# Editing an antibody Fv against the DEP domain of Rho-GTPase-activating protein 8

The target, the DEP domain of *Schizosaccharomyces pombe* Rho-GTPase-activating protein 8 (residues unprefixed): VLQEIPLQDYRVPILGTYPNTCSGNIIVSWLQENLPVPTLVAAEAFGQDLIAQGFLRHMGVGGSFVNSTNFHYQWKDKAFQFAG

The starting Fv (heavy chain H: and light chain L:, each numbered sequentially): VH: EVQLVESGGGLVQPGGSLRLSCAASGFTLSYPWMNWVRQAPGKGLEWVGEIRRGTNRPTTHYAESVKGRFTISRDDSKNSLYLQMNSLKTEDTAVYYCARLSLTYTGGLGFRYEMDPWGQGTTVTVSS VL: DIVMTQTPLSLSVTPGQPASISCKSSQSVLLFLFLTGLNWVLQKPGQSPQRLIYEVSNRFSGVPDRFSGSGSGTDFTLKISRVEAEDVGVYYCMQGAKLPTFGQGTKLEIK

A model of the two together, with the target as the first chain:
């Protein structure tokens, strides 16, 4: 399931390129397609839980999970341990 | 209050058609995955099919036993789910339930994966 | 499809005694990361199905603590520590990791 999420490199000017990233809106769309989340609020809460539990990292300065094209998140190695 | 109510069941001859309805209240049914589940007399629960939100349009999936004969749809303006059943067979005789499948936020970084609510069911009898 | 196999299919229990129901899946029922899509559902006589246990071991609100779920991988168990008359009905395990499927059901009766 995780292997189907769209992943790309995220370029941070000055700091470089980071792999396995995705914007918040794409993660929310993927969650709504692949999990039965009943609201956008629930999808954002699930994304926030992914950060809190160490599956995702916000690619900016100390941020929450937001359904937006402007915020990017990196999938951490912990998330790939469950890929079968 | 979250509720599902099925209607449209009845007696139909083999080869006939029937359209079941499921009215939702207390939630918007287009976001969770909505399901039809049936139970033949004296038998267990059998999943029939589902409808999901989808990326651009709704996505549907069906049990092999009904694929090609049954179609699930929804009407967002009426907050209702439908099951169009064609080419009915005696094996399709059952009580048909609609049910919501959702991942519910429970607070404190917790989630509950559940099939709830279930409707009361509507009976379809396919008999000569 | 993921096949869910329950044993026993019928269980007759003296009131106050324990009951145990096994559910085995043909493959992993891991839904996503930390979520296991294994639920237990109860259908009491003459009623529609109702929720009992979510994510292997968690009781829904209003479910007595004599009900407990356990298991991992492909092997799961529902236990009732002291069966009461109100517990009669058919118990189903259900997976939602892929297209939903149910076990055959275990009919619990009081003898």
């Amino acid at each position: 399931v995780l292997q189907e999420i769209p992943l790309q490199d995220y370029r941070v000017p000055i700091l470089g390129t980071y792999p396995n990233t995705c914007s918040g809106n794409i993660i929310v769309s993927w969650l709504q397609e692949n999990l039965p989340v009943p609201t956008l609020v629930a999808a954002e809460a699930f994304g926030q839980d992914l950060i809190a539990q160490g599956f995702l990292r916000h690619m900016g300065v100390g941020g929450s999970f937001v359904n937006s094209t402007n915020f990017h998140y990196q999938w951490k190695d912990k998330a790939f341990q469950f890929a079968g | 209050e979250v509720q599902l109510v099925e209607s449209g069941g009845g007696l139909v001859q083999p080869g006939g058609s029937l359209r079941l309805s499921c009215a939702a209240s207390g939630f918007t049914l287009s976001y969770p995955w909505m399901n039809w589940v049936r139970q033949a007399p004296g038998k267990g629960l059998e999943w029939v099919g589902e409808i999901r939100r989808g990326t651009n349009r709704p996505t549907t999936h069906y049990a092999e036993s009904v694929k090609g004969r049954f179609t699930i749809s929804r009407d967002d303006s009426k907050n209702s789910l439908y099951l169009q059943m064609n080419s009915l067979k005696t094996e399709d005789t059952a009580v048909y339930y609609c049910a919501r499948l959702s991942l519910t936020y429970t607070g404190g970084l917790g989630f509950r994966y559940e099939m709830d609510p279930w409707g009361q069911g509507t009976t379809v009898t396919v008999s000569s | 499809d993921i096949v869910m196999t329950q044993t026993p299919l019928s269980l007759s229990v003296t009131p106050g005694q324990p009951a145990s129901i096994s559910c085995k899946s043909s493959q992993s029922v891991l839904l996503f990361l930390f979520l296991t899509g294994l639920n237990w559902v109860l259908q009491k006589p003459g009623q529609s199905p109702q929720r009992l246990i979510y994510e292997v071991s968690n009781r829904f609100s209003g479910v007595p603590d004599r009900f407990s779920g356990s298991g991992s991988g492909t092997d799961f168990t529902l236990k009732i520590s002291r069966v009461e008359a109100e517990d009669v009905g058919v118990y189903y395990c259900m997976q939602g990791a892929k297209l939903p499927t149910f076990g055959q059901g275990t009919k619990l009766e009081i003898k």

All structures, and all judgments of whether an edit raised, lowered or preserved binding, were computed rather than measured.

## 1. H:W33→F / H:L109→I / L:F32→W

In the starting template, H:W33 lay against the target loop N34–P36, H:L109 touched D49 and A52, and L:F32 sat among V1, W30, L35 and F46. The predicted outcome was a less stable complex, so the template stayed. The mutant could not be placed reliably on the target, leaving no contacts to show which edit was responsible.

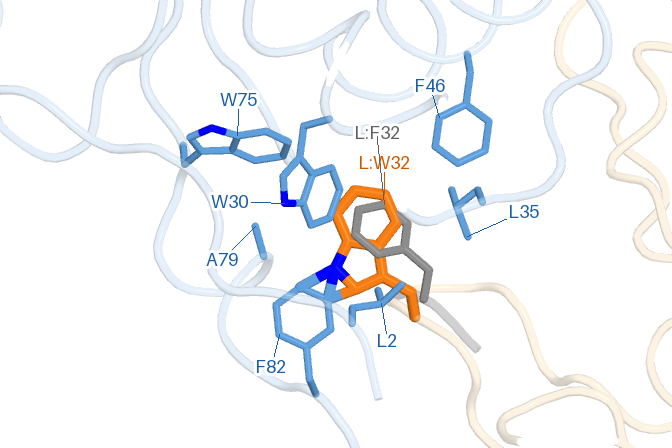
L:F32→W near W30, L35, F46 and W75, with the old side chain gray, the new one orange and target residues blue. Throughout, dashed lines are the polar contacts of just the one model drawn; only those that persist from model to model count as bonds in the text.

## 2. H:R53→K / H:L103→G / L:L31→I

H:R53 grazed Q32, and L:L31 rested on L35. H:L103 touched L35, P36, V37 and F46, and its backbone hydrogen-bonded to that of P36. Carrying these edits, the binder was predicted to attach more firmly, and it became the template.

H:G103 kept the backbone bond, while H:K53 and L:I31 made little contact. The binder shifted, bringing H:Y105 and H:L109 onto F46 and the H:G108 backbone into a hydrogen bond with D49, although H:S102 left P38. Removing the leucine side chain may have let CDR-H3 settle against the target helix, but that edit was not tested alone.

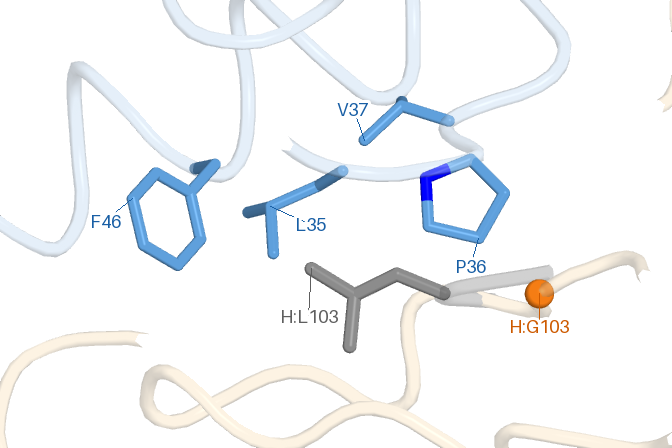
H:L103→G beside L35, P36, V37 and F46.

## 3. H:T55→S / H:P58→G

In CDR-H2, H:T55 hydrogen-bonded to E33, while H:P58 had no lasting contact. Once edited, the modelled binder was neither appreciably tighter nor weaker, and the template was kept. Serine lost the bond, but H:W33 reached E33, and L:L30 reached V1 and F82. Either the bond was worth little or these gains offset it.

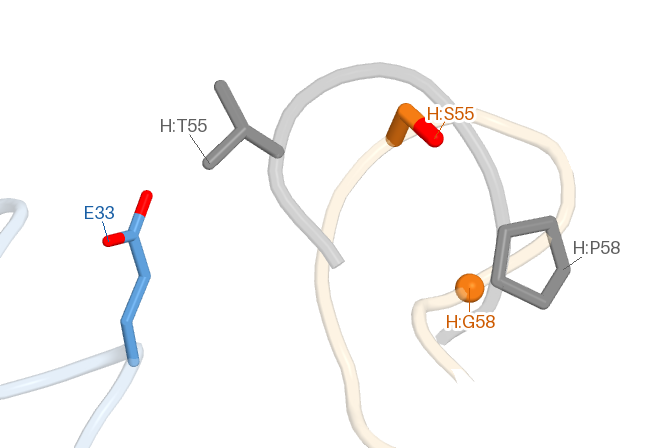
H:T55→S / H:P58→G with target E33.

## 4. H:W33→K / L:F34→V

H:W33 covered N34–P36, and L:F34 leaned on F55 and F82. The computed expectation was roughly unchanged binding, so neither edit was adopted.

Lysine hydrogen-bonded to the L35 backbone, while valine made no steady contact. The binder moved, losing the bond between H:G103 and P36 but setting H:R52 against Q32 and E33. New polar contacts may have compensated for lost aromatic packing.

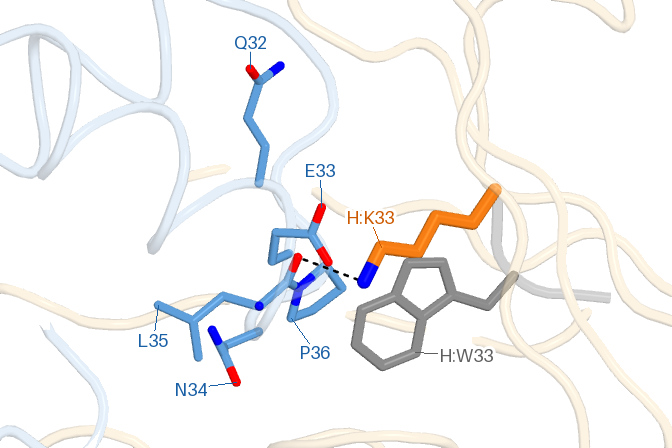
H:W33→K beside target residues Q32–P36.

## 5. H:L29→S / H:W33→Y

Both edits lay in CDR-H1, where H:L29 had no steady target partner and H:W33 covered N34–P36. The pair hurt predicted binding and was dropped.

Tyrosine hydrogen-bonded to the backbones of Q32 and L35 but packed only against P36, and H:G103 lost its bond. The previous mutant had tolerated similar losses, so they were an incomplete explanation. H:S29, still away from the target, might have weakened the loop's internal support.

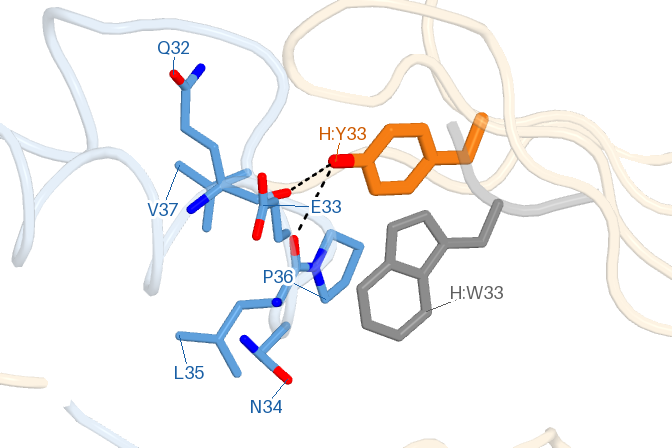
H:W33→Y beside target residues Q32–V37.

## 6. H:G103→P / L:L33→I

H:G103 made the backbone bond to P36, and L:L33 touched F55 and F82. The computed outcome was a destabilized complex, and the template stood. No dependable pose emerged. Proline lacks an amide hydrogen and restricts the backbone, so it plausibly suited H:103 poorly, though the isoleucine may also have contributed.

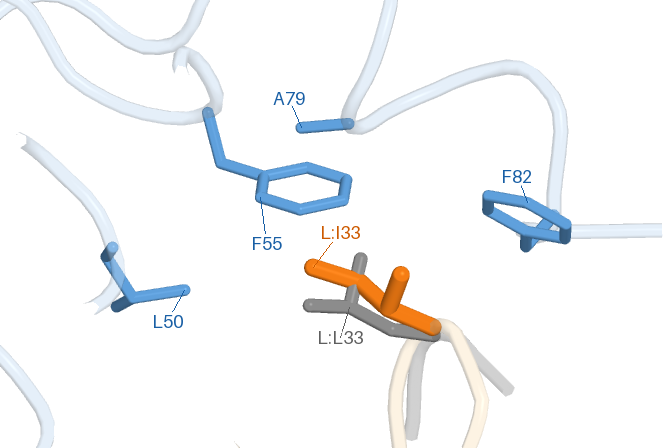
L:L33→I near L50, F55, A79 and F82.

## 7. H:W33→Y / L:L33→I

H:W33 lay on N34–P36, and L:L33 on F55 and F82. With both replaced, the binder was expected to hold less firmly, and the mutant was set aside.

Both new residues kept those partners, and tyrosine added hydrogen bonds to the backbones of E33, N34 and L35. The contacts did not explain the loss. In general, a new hydrogen bond need not help, because it replaces bonds to water.

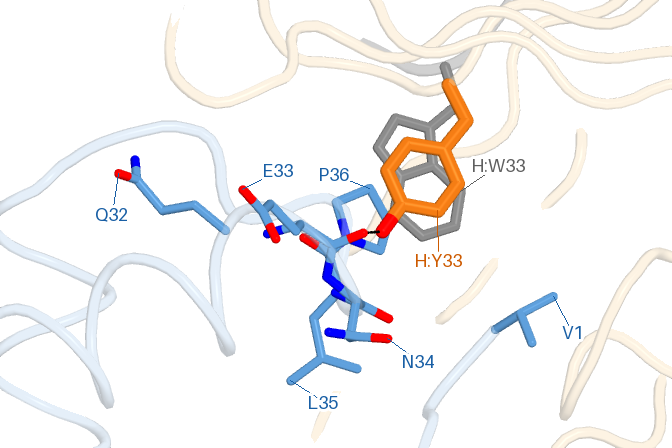
H:W33→Y with V1 and Q32–P36.

## 8. H:S102→Y / H:L109→W / L:I31→H

H:S102 brushed P36, and L:I31 brushed V1 and L35. H:L109 nestled among F46, D49, L50, Q53 and F55. Once these edits were introduced, the Fv became a weaker predicted binder, so the template remained.

Tyrosine reached P38, histidine met N34, and H:R52 gained a salt bridge with E33. Tryptophan touched the same residues as leucine, perhaps adding bulk without a better fit, but the contacts showed no clear cause.

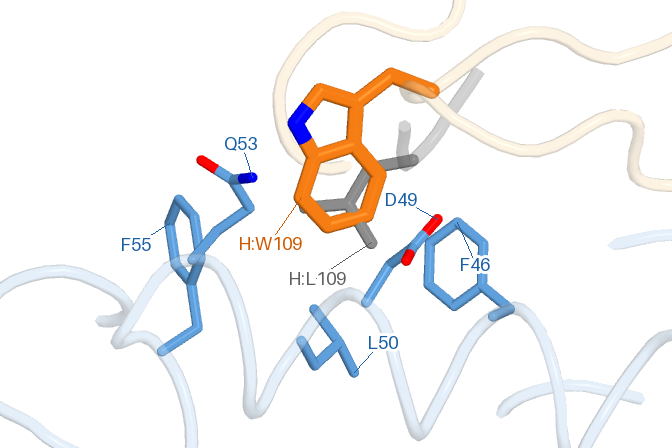
H:L109→W among F46, D49, L50, Q53 and F55.

## 9. H:G108→N / L:A97→L / L:K98→R

H:G108 bonded to D49 through its backbone, while L:A97 and L:K98 in CDR-L3 had no stable contacts. The prediction was that these edits strengthened binding, and the mutant became the template.

Asparagine preserved the backbone bond, and leucine lightly touched N34–P36. Arginine lay against V1 and hydrogen-bonded to its backbone, a role suited to its long side chain and guanidinium donors. Bringing CDR-L3 into the interface probably helped, although the credit belonged to the edits as a group.

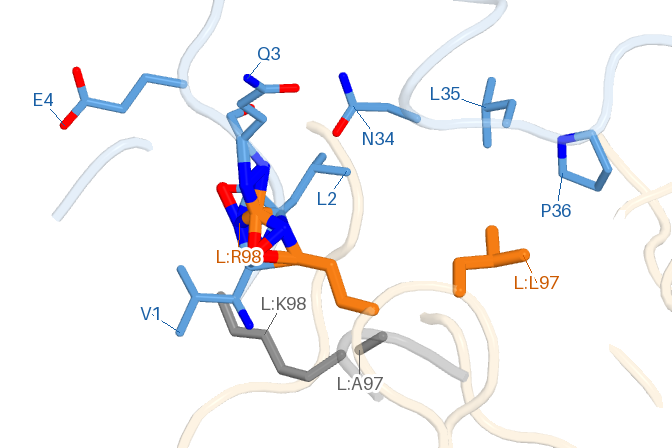
L:A97→L / L:K98→R near V1–E4 and N34–P36.

## 10. H:K53→R / L:P100→S

Next came H:K53 and L:P100, neither in steady contact with the target. Editing them left predicted binding about the same, and the template was retained. The new residues also stayed out of contact, which probably explained the indifference. Elsewhere, L:F32 traded F46 for F55.

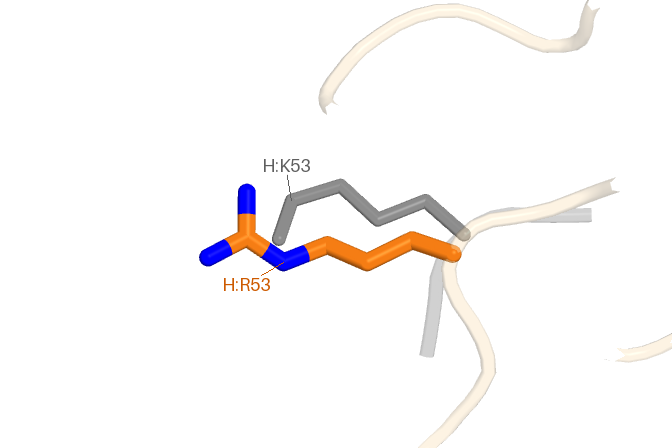
H:K53→R, with no target residue close enough to draw.

## 11. H:W33→Y / L:I31→Y / L:R98→K

H:W33 spanned E33–P36, L:I31 grazed L2 and L35, and L:R98 held V1. The modelled result was a less stable complex, and the edits were discarded.

The binder shifted, with H:Y33 bonding to the Q32 and L35 backbones and L:Y31 to N34. Lysine let go of V1, and H:F111 left P36. The new hydrogen bonds apparently did not repay those losses.

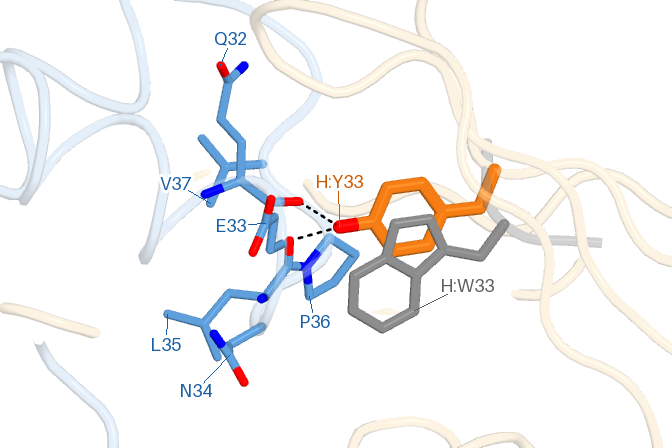
H:W33→Y alongside Q32–V37.

## 12. L:T36→P / L:P100→S

Neither L:T36 nor L:P100 touched the target consistently. Carrying both edits, the binder was predicted to attach slightly more firmly, and it became the template.

The replacements made no steady contact either, so any effect was presumably indirect. Proline may have stiffened CDR-L1 just beyond its binding residues. L:P100→S had also appeared in a neutral mutant, but neither edit was tried alone.

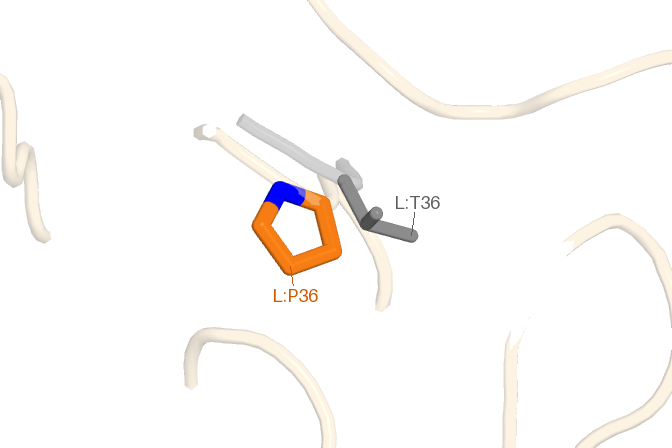
L:T36→P, with no target residue near enough to show.

## 13. H:L109→Y / H:F111→K / L:F32→M

H:L109 sat among F46, D49, L50, Q53 and F55. H:F111 covered L35–V37, and L:F32 touched W30, L50 and W75. With these edits in place, the Fv became a far weaker predicted binder, and the template stayed.

No reliable pose was found. Changing these hydrophobic anchors together, including putting a charge where phenylalanine had met a nonpolar surface, probably disrupted the core of the interface.

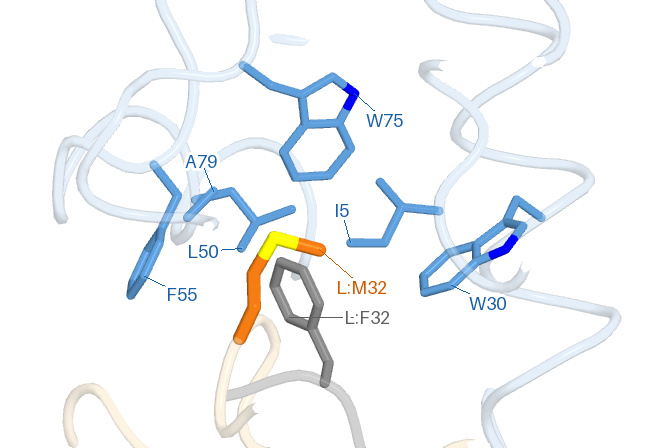
L:F32→M near W30, L50, F55 and W75.

## 14. H:N108→T / L:V29→L / L:R98→K

H:N108 made the backbone bond to D49, L:V29 had no regular target contact, and L:R98 rested on V1. The computed verdict was slightly weaker binding, so the edits were not kept.

Threonine preserved the bond, L:L29 stayed out of contact, and this time lysine both touched V1 and bonded to its backbone. L:F32 gained A79 and F82, but L:L33 lost F55 and F82, and L:F34 lost F55. That rearrangement of CDR-L1 may have accounted for the small cost.

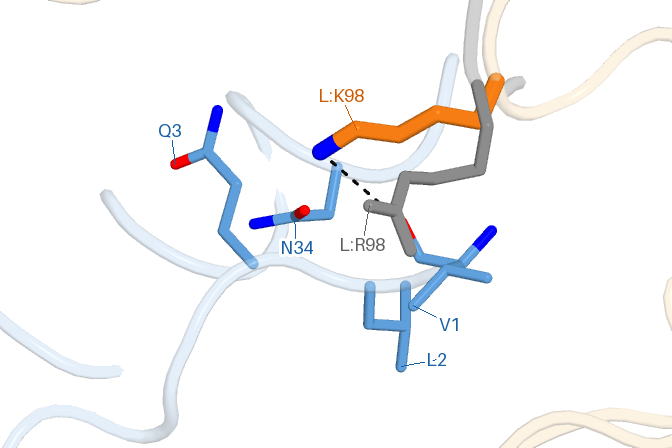
L:R98→K near V1, L2, Q3 and N34.

## The final design

Mutant 12 was the best overall, with far better predicted binding than the start and a moderately confident modelled interface. It carried H:R53→K / H:L103→G / H:G108→N and L:L31→I / L:T36→P / L:A97→L / L:K98→R / L:P100→S.

Its sequence: VH: EVQLVESGGGLVQPGGSLRLSCAASGFTLSYPWMNWVRQAPGKGLEWVGEIRKGTNRPTTHYAESVKGRFTISRDDSKNSLYLQMNSLKTEDTAVYYCARLSGTYTGNLGFRYEMDPWGQGTTVTVSS VL: DIVMTQTPLSLSVTPGQPASISCKSSQSVLIFLFLPGLNWVLQKPGQSPQRLIYEVSNRFSGVPDRFSGSGSGTDFTLKISRVEAEDVGVYYCMQGLRLSTFGQGTKLEIK

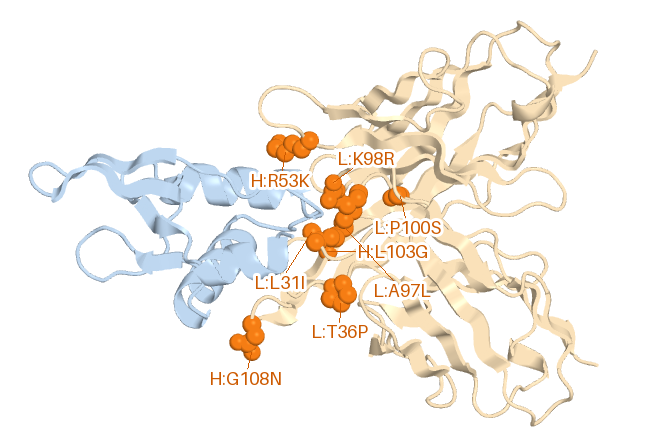
The final complex, with the target pale blue, the binder pale orange and side chains that differ from the start as orange spheres.

## What this target wants

The predictions favored hydrophobic cover for the N34–V37 loop, supplied by aromatic H:W33 and H:F111 and aliphatic H:L101 and L:L97. A second hydrophobic group centered on H:L109 against F46, L50 and F55, with L:F32 on W30, L50 and W75, L:L33 on F55, A79 and F82, and L:F34 on F55.

Around this packing, the favored design had glycine at H:103 bonding to the P36 backbone, H:Y105 and the H:108 backbone bonding to D49, and arginine at L:98 reaching V1. The bond from H:T55 to E33 appeared dispensable.

The predictions disfavored tyrosine or phenylalanine at H:33, although a mutant with lysine there broke even. They also went against mutants with proline at H:103, isoleucine at L:33, histidine or tyrosine at L:31, a return to lysine at L:98, or replacements of H:L109, H:F111 or L:F32, most strongly when those last three changed together. Because the edits always came in groups, these were cautions about combinations rather than verdicts on single residues. Overall, the predictions favored preserving the hydrophobic anchors over adding bulk or extra hydrogen bonds.